The target was nicotinamide-nucleotide amidase from Bacteroidales.

Target sequence: MDIEIKAISKEINLLLWKNDETLSTAESCTGGMISSAITTFPGSSHFFKGGVISYTNEIKINVLGVRQETINKYTEVSEQTAREMVEGVRRLMDTTYGVAVTGFAGPGGGTAENPVGTIWIAVGDQYDVIVRKLEDNDGREKNMARAAAVALTMLKELLISRQKED

Starting nanobody, numbered sequentially along the chain: QVQLQESGGGLVEAGGSLRLSCLGSGLVSSIKTFGWFRQAPGKEREFVASIIWSAGLTNYADSVKGRFTISRDNAKNTVYLQMSSLKPEDTAVYYCAGRLSKEWDVWGQGTQVTVSS

A model of the two together, with the target as the first chain:
């Protein structure tokens, strides 16, 4: 595991533990890499409730509650689907925070509108859902690793933004 | 204490552009997220855009996506709202706001933007 991912995961662990807050994940193209990074350190069960690897649209719909209408209109690789995935997993697992990733890691898949490497990341709580689109294509493994690292970084920054300084 | 002061409002023709500024003073480091809101006459205040200060992560209301850009200048403790392709529907008082943690706790006085047809 990358040393940078370990460092980010440690910071996330400390922030969630300190604030008695919880986390869930909804992964697609990352295949469980985000969950694996979160659980690297002992004691993650205090804040990490679990995750769904929604590798198919059926699971996005039936388990995470992503609307069929959203997938029909925007596809599963879209901001709208990522938002519904994060909202869905937070509701399913009853967690403070959620992280969602959906995209085409490659080498196959992709469309003219969403070529290989297109990955949407959403991180959110009850106040905000923050999204980011990745568009670089450096091959399947690098695309997956980049998505996991960016997702963890976004989660860390959201957690930091919720810290009081008083 | 922390205070926010908007500037840059005015009258602009439809299709035009305008840049709003929000200057923070006092204990500005306590603000984690800056936002822009707007309120048209007779309507409720509505979210426009936000930026997480430390990371530059942004969020936009659907009605302004692709037309408005929120940005920051760390050295000047200033947040900007670049508005383009303005429509009469964008006419409102625009407020800068600061989130100290979870709620929007700090508000500016507002600056009027009027878009004429």
């Amino acid at each position: 595991m990358d040393i940078e991912i370990k460092a980010i995961s440690k910071e996330i662990n400390l922030l969630l533990w300190k604030n008695d807050e919880t986390l869930s994940t909804a992964e697609s193209c990352t295949g469980g890499m985000i969950s694996s990074a979160i659980t690297t350190f002992p004691g993650s069960s205090h804040f990490f409730k679990g995750g769904v690897i929604s590798y198919t649209n059926e699971i996005k719909i039936n388990v995470l509650g992503v609307r069929q209408e959203t997938i029909n209109k925007y596809t599963e690789v879209s901001e709208q689907t990522a938002r519904e995935m994060v909202e869905g997993v937070r509701r399913l697992m009853d967690t403070t925070y959620g992280v969602a990733v959906t995209g085409f890691a490659g080498p196959g898949g992709g469309t003219a509108e969403n070529p290989v490497g297109t990955i949407w990341i959403a991180v959110g709580d009850q106040y905000d859902v923050i999204v980011r689109k990745l568009e670089d294509n450096d091959g399947r493994e690098k695309n997956m690793a980049r998505a996991a690292a960016v997702a963890l970084t976004m989660l860390k920054e959201l957690l930091i933004s919720r810290q009081k300084e008083d | 204490q922390v205070q926010l002061q908007e500037s840059g409002g005015g009258l602009v023709e439809a299709g035009g552009s305008l840049r709003l500024s929000c200057l923070g003073s006092g204990l500005v480091s306590s603000i984690k997220t800056f936002g822009w809101f707007r309120q048209a006459p007779g309507k409720e205040r509505e979210f426009v855009a936000s930026i997480i200060w430390s990371a530059g992560l942004t969020n936009y209301a659907d009605s302004v996506k692709g037309r408005f850009t929120i940005s920051r200048d760390n050295a000047k403790n200033t947040v900007y709202l670049q508005m383009s392709s303005l429509k009469p529907e964008d006419t409102a008082v625009y407020y800068c706001a600061g989130r100290l943690s979870k709620e929007w706790d700090v508000w500016g006085q507002g600056t009027q933007v009027t878009v004429s047809s």

All structures and binding changes here were predicted by computer, and none was measured.

## Trial 1: R99L

Arg99, in the binder's CDR3, formed a salt bridge with target Asp128 while sitting near the like-charged Arg162. With R99L adopted, the target was predicted to be held far more weakly.

No reliable pose emerged. Leucine removed the possible repulsion but also the salt bridge, which probably mattered more. The starting design remained the running best.

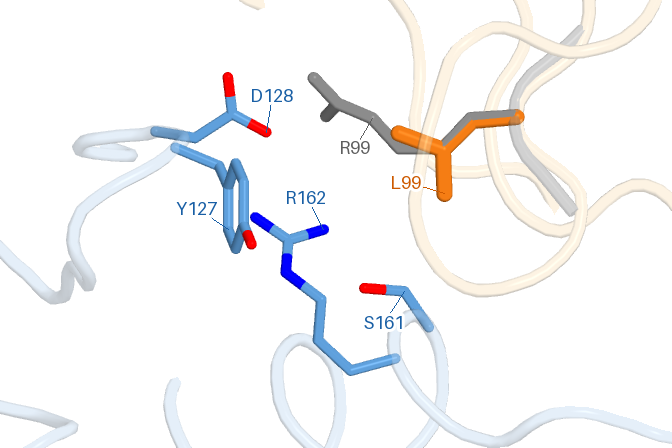
R99L laid onto the earlier pose near target Asp128 and Arg162, with the old side chain gray, the new one orange and target residues blue. These views use one predicted model apiece and draw its polar contacts as dashes; only those that persist from model to model count as bonds in the text.

## Trial 2: I52N+S54T+S101N

In CDR2, Ile52 packed against target Leu158 and Ser161, and Ser54 hydrogen-bonded to Glu157. In CDR3, Ser101 bonded to the target's Arg162 backbone and rested against Lys164. The computed outcome of I52N+S54T+S101N was a large loss of engagement.

The variant could not be placed with confidence and was dropped. Making the greasy Ile52 polar may have hurt, but the three mutations could not be separated.

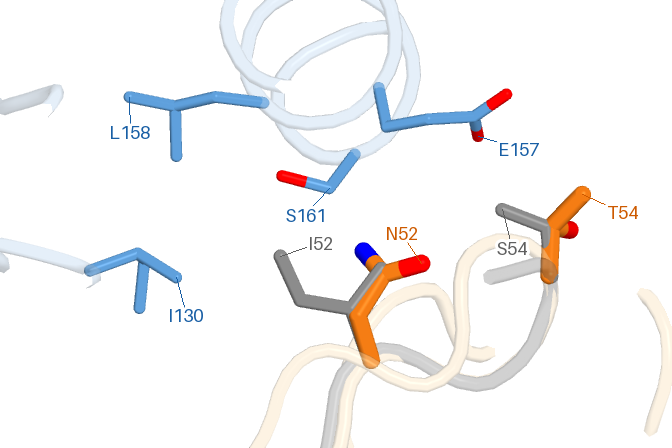
I52N and S54T laid onto the earlier pose near target Glu157, Leu158 and Ser161.

## Trial 3: T33S+L57Y+S101G

Thr33 in CDR1 grazed target Ser161, Leu57 in CDR2 lay against Ile130 and Met154, and Ser101 had its contacts with Arg162 and Lys164. Carrying T33S+L57Y+S101G, the modelled complex appeared more stable, and this became the running best.

Tyr57 kept leucine's contacts and added packing and a hydrogen bond to target Glu157, while binder Ser54 lost its bond to that residue. Ser33 made no lasting contact, Gly101 only brushed the target, and binder Lys102 gained packing against Arg162. Tyrosine's combination of ring and hydroxyl plausibly helped, though the gain belonged to the trio.

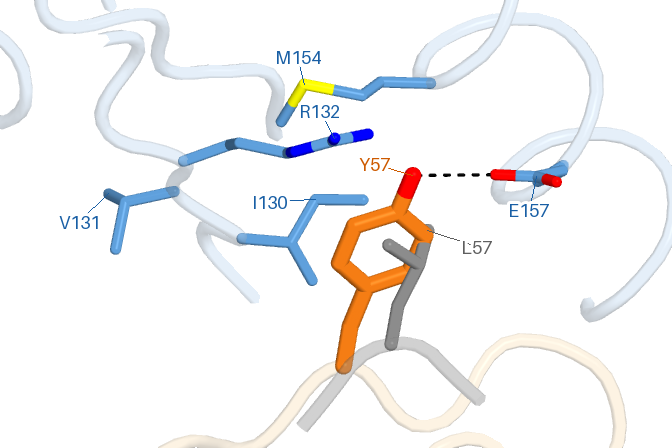
L57Y with target Ile130, Met154 and Glu157.

## Trial 4: Y57H

Binder Tyr57 now spanned target Ile130, Met154 and Glu157. When Y57H was introduced, predicted binding weakened sharply.

There was no dependable pose. Histidine is aromatic too, but shorter and more polar, so it probably could not both cover the hydrophobic patch and reach the glutamate. Tyr57 stayed.

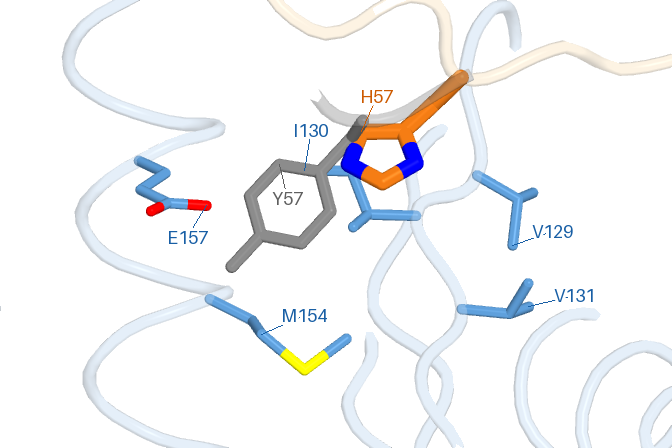
Y57H with target Ile130, Met154 and Glu157.

## Trial 5: N59R

Asn59 in CDR2 hydrogen-bonded to target Arg83 and the Val129 backbone. Modelled engagement by the N59R variant fell steeply, so it was discarded.

Arg59 packed against target Asp128 and formed a salt bridge with it, but both original bonds disappeared. The new charge pair apparently could not replace a compact amide that both donates and accepts hydrogen bonds.

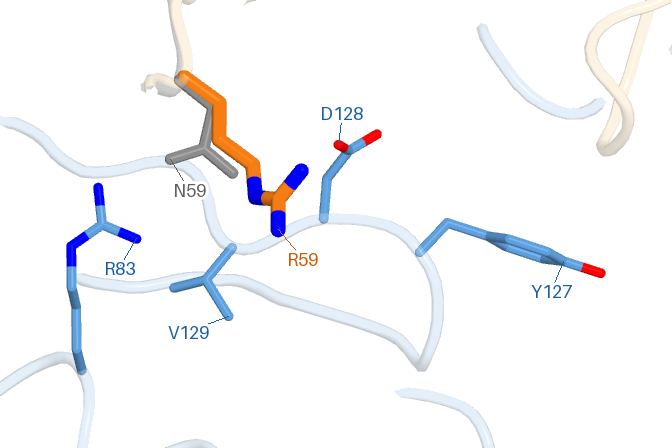
N59R with target Arg83, Asp128 and Val129.

## Trial 6: I52R

Binder Ile52 rested against Ser161 on a target helix. I52R was expected to lower affinity greatly.

No convincing complex formed, and Ile52 was kept. A long, charged side chain likely fitted poorly in this packing site, especially with target Arg162 nearby.

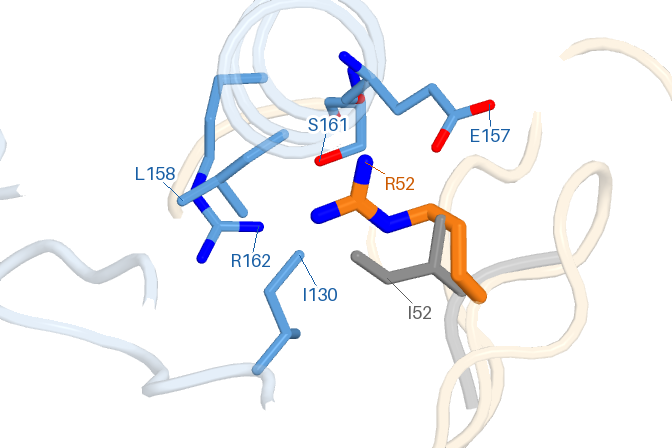
I52R laid onto the earlier pose near target Leu158, Ser161 and Arg162.

## Trial 7: K102W

Lys102 in CDR3 formed a salt bridge with target Glu21 and packed against Tyr127 and Arg162. With K102W in place, the predicted hold on the target was much weaker.

The pose became uncertain. Tryptophan offered more surface but no charge to pair with Glu21, and its rigid ring may have been hard to accommodate. Lys102 remained.

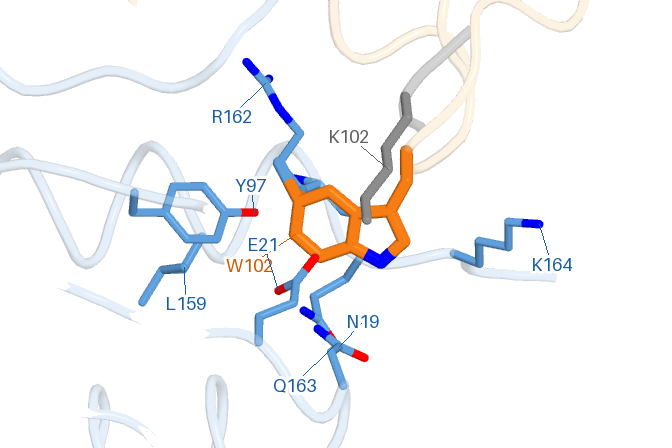
K102W with target Glu21, Arg162 and Lys164.

## Trial 8: Y57R+G101W+D105Q

Binder Tyr57 contacted target Ile130, Met154 and Glu157, Gly101 skimmed Ser161, Arg162 and Lys164, and Asp105 in CDR3 had no regular partner. For predicted engagement, Y57R+G101W+D105Q amounted to a heavy loss.

The variant found no trustworthy pose and was set aside. Losing the tyrosine ring or forcing tryptophan into glycine's space could each have contributed, but neither was tested alone here.

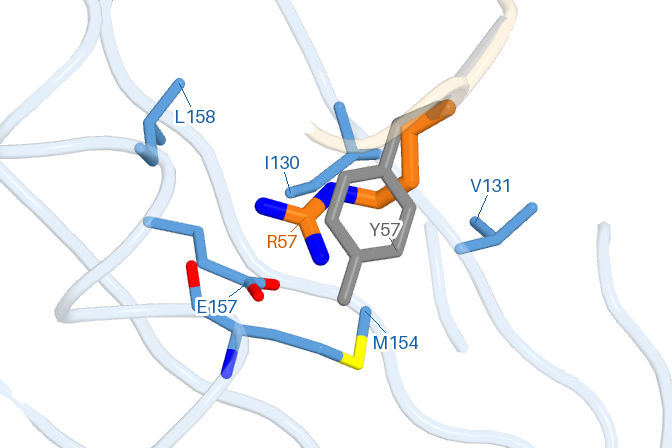
Y57R laid onto the earlier pose near target Ile130, Met154 and Glu157.

## Trial 9: W104F

Trp104 in CDR3 made no persistent contact with the target. Carrying W104F, the computed complex appeared far more stable, and it became the running best.

The pose shifted. Phe104 packed against target Tyr127, as did framework residues Phe37 and Phe47, and binder Ser33 gained a hydrogen bond to Asp128. In exchange, Ile52 left target Ser161, and Tyr57 lost Met154 and its bond to Glu157.

The smaller ring probably made room for Tyr127 to settle among the binder's phenylalanines, something the bulkier indole may have blocked. A residue with no contacts of its own could evidently still shape the whole binding mode.

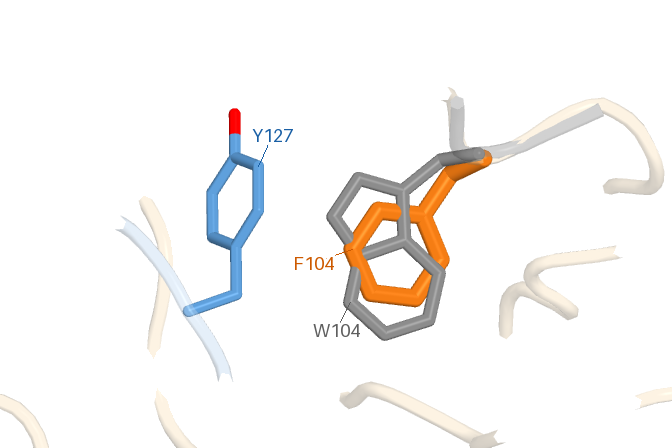
W104F with target Tyr127, the old binder laid onto the new pose.

## Trial 10: S33K

Binder Ser33 now hydrogen-bonded to target Asp128. Introducing S33K was predicted to weaken binding severely.

No credible pose resulted, so Ser33 stayed. Lysine beside an aspartate looks attractive on paper, but this spot probably had room only for a short side chain.

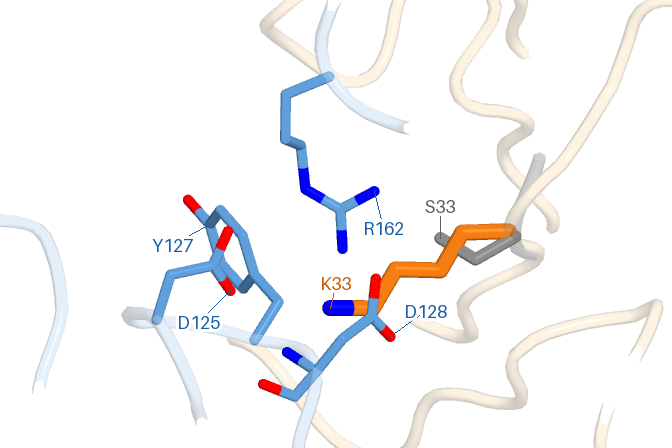
S33K laid onto the earlier pose near target Asp125, Tyr127 and Asp128.

## Trial 11: S50T

Ser50 in CDR2 hydrogen-bonded to the target's Tyr127 backbone and to Asp128. Predicted engagement by the S50T variant strengthened, making it the running best.

Thr50 preserved both bonds and added packing against Tyr127. Threonine is serine with an extra methyl group, which likely filled a little space beside the tyrosine without disturbing the hydroxyl.

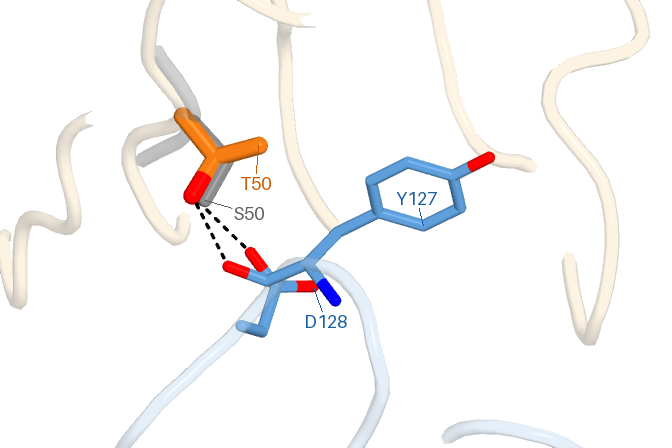
S50T with target Tyr127 and Asp128.

## Trial 12: Y57L

In the shifted pose, binder Tyr57 lay against Ile130 and Val131 on a target strand and hydrogen-bonded to the Val131 backbone. Y57L, a return to the starting residue, was expected to cut affinity drastically.

The complex no longer had a well-defined pose, and tyrosine was retained. Leucine could offer hydrophobic contact but neither a broad ring nor a hydroxyl. Together with the histidine result, this suggested that the site favored tyrosine's full reach and mixed character.

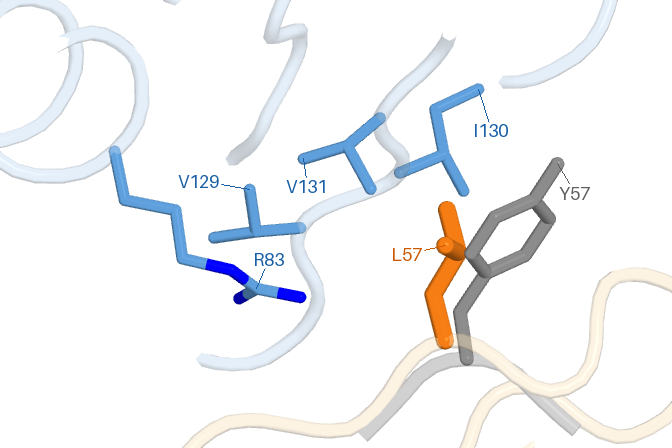
Y57L laid onto the earlier pose near target Ile130 and Val131.

## Trial 13: I52V

Binder Ile52 now packed against target Asp128. With I52V adopted, the target was predicted to be held more weakly.

Val52 still touched Asp128, so the contacts alone did not explain the drop. Being one carbon shorter, it perhaps filled the space less snugly. Ile52 stayed.

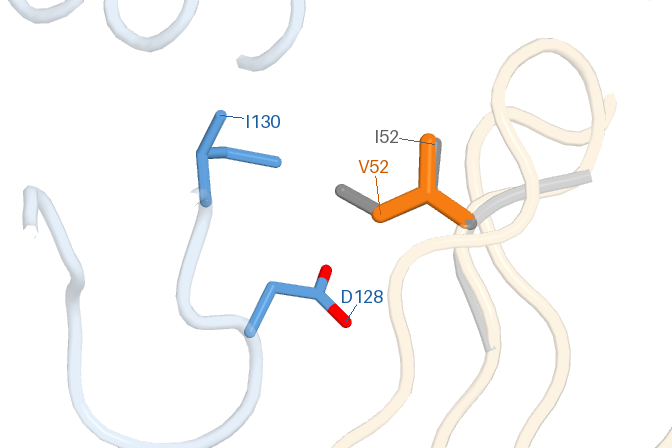
I52V with target Asp128 and Ile130.

## Trial 14: N59M

Binder Asn59 hydrogen-bonded to target Arg83 and the Tyr127 backbone, and leaned on Val129. The modelled outcome of N59M was a large loss of engagement.

No pose was convincing, and the mutation was dropped. Methionine might pack against valine but could not reproduce the amide's hydrogen bonds. As with arginine, a longer side chain seemed a poor substitute.

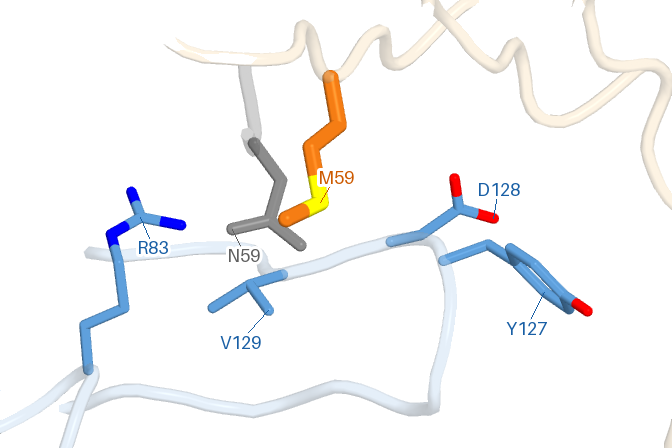
N59M with target Arg83, Tyr127 and Val129.

## Trial 15: F104R

Binder Phe104 packed against target Tyr127. Carrying F104R, the predicted complex appeared far less stable than the running best.

The binder could not be positioned reliably, so Phe104 was kept. Arginine can stack on aromatic rings, but here it probably brought an unwelcome charge into the hydrophobic cluster around Tyr127.

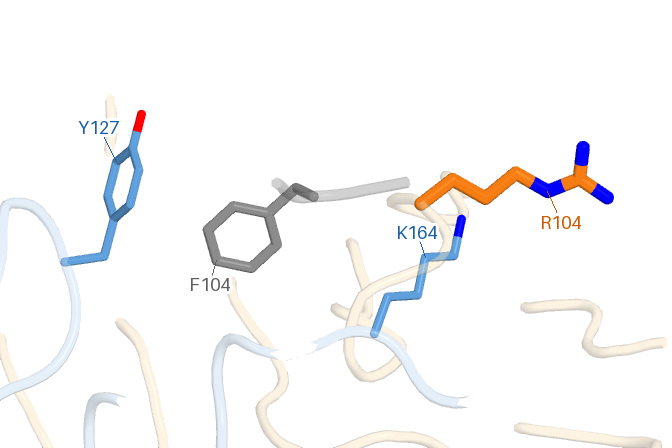
F104R laid onto the earlier pose near target Tyr127 and Lys164.

## Trial 16: K102D

Binder Lys102 packed against target Glu21 and formed a salt bridge with it. Once K102D was introduced, computed binding weakened greatly.

Asp102 sat close to Glu21, replacing an attraction with a likely repulsion. Both tested replacements had removed the positive charge and fared badly, which pointed to the salt bridge as important. Lys102 stayed.

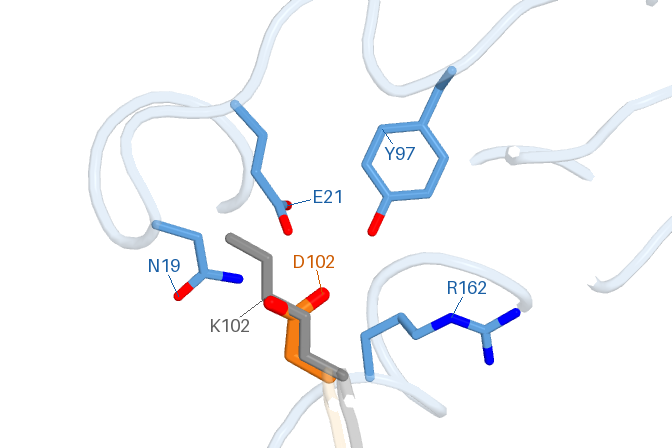
K102D with target Asn19, Glu21 and Arg162.

## The overall best

The best design came from trial 11, carried T33S+S50T+L57Y+S101G+W104F, and was predicted to bind far better than the start, with a confidently modelled interface.

Final sequence: QVQLQESGGGLVEAGGSLRLSCLGSGLVSSIKSFGWFRQAPGKEREFVATIIWSAGYTNYADSVKGRFTISRDNAKNTVYLQMSSLKPEDTAVYYCAGRLGKEFDVWGQGTQVTVSS

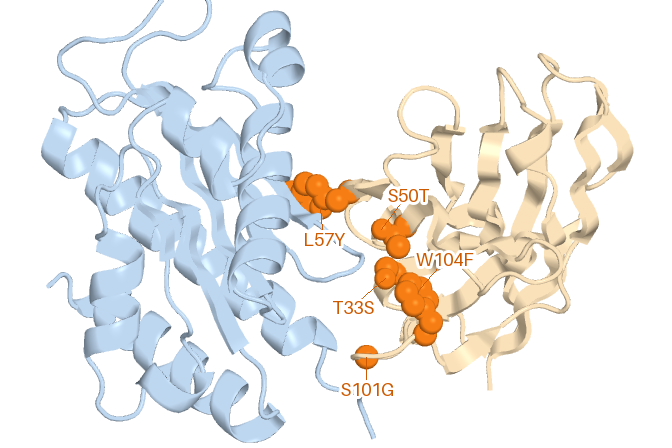
The whole final complex, with the target pale blue, the binder pale orange and the side chains that differ from the start as orange spheres.

## What this target wants

The predictions favored a binder built around the target's Tyr127 and Asp128 loop. Tyr127 was best accommodated by binder Phe37, Phe47 and Phe104, with phenylalanine preferred at 104 over tryptophan or arginine. Small hydroxyl side chains, Ser33 and Thr50, suited Asp128, with Ile52 packing alongside.

Along the neighboring target strand, the predictions favored tyrosine at binder position 57 and asparagine at 59, each combining packing with a hydrogen bond to the target's backbone. In CDR3 they favored positive charges: Arg99 facing target Asp125 and Asp128, and Lys102 facing Glu21. Binder Asp105 also paired with target Lys164, although it was never tested alone.

The modelled results argued against long, charged side chains at binder positions 33, 52 and 59, even with an aspartate within reach, and against shrinking 52 or 57 or removing the positive charge at 99 or 102. The single mutations that improved predicted binding were modest size adjustments that kept the original chemistry.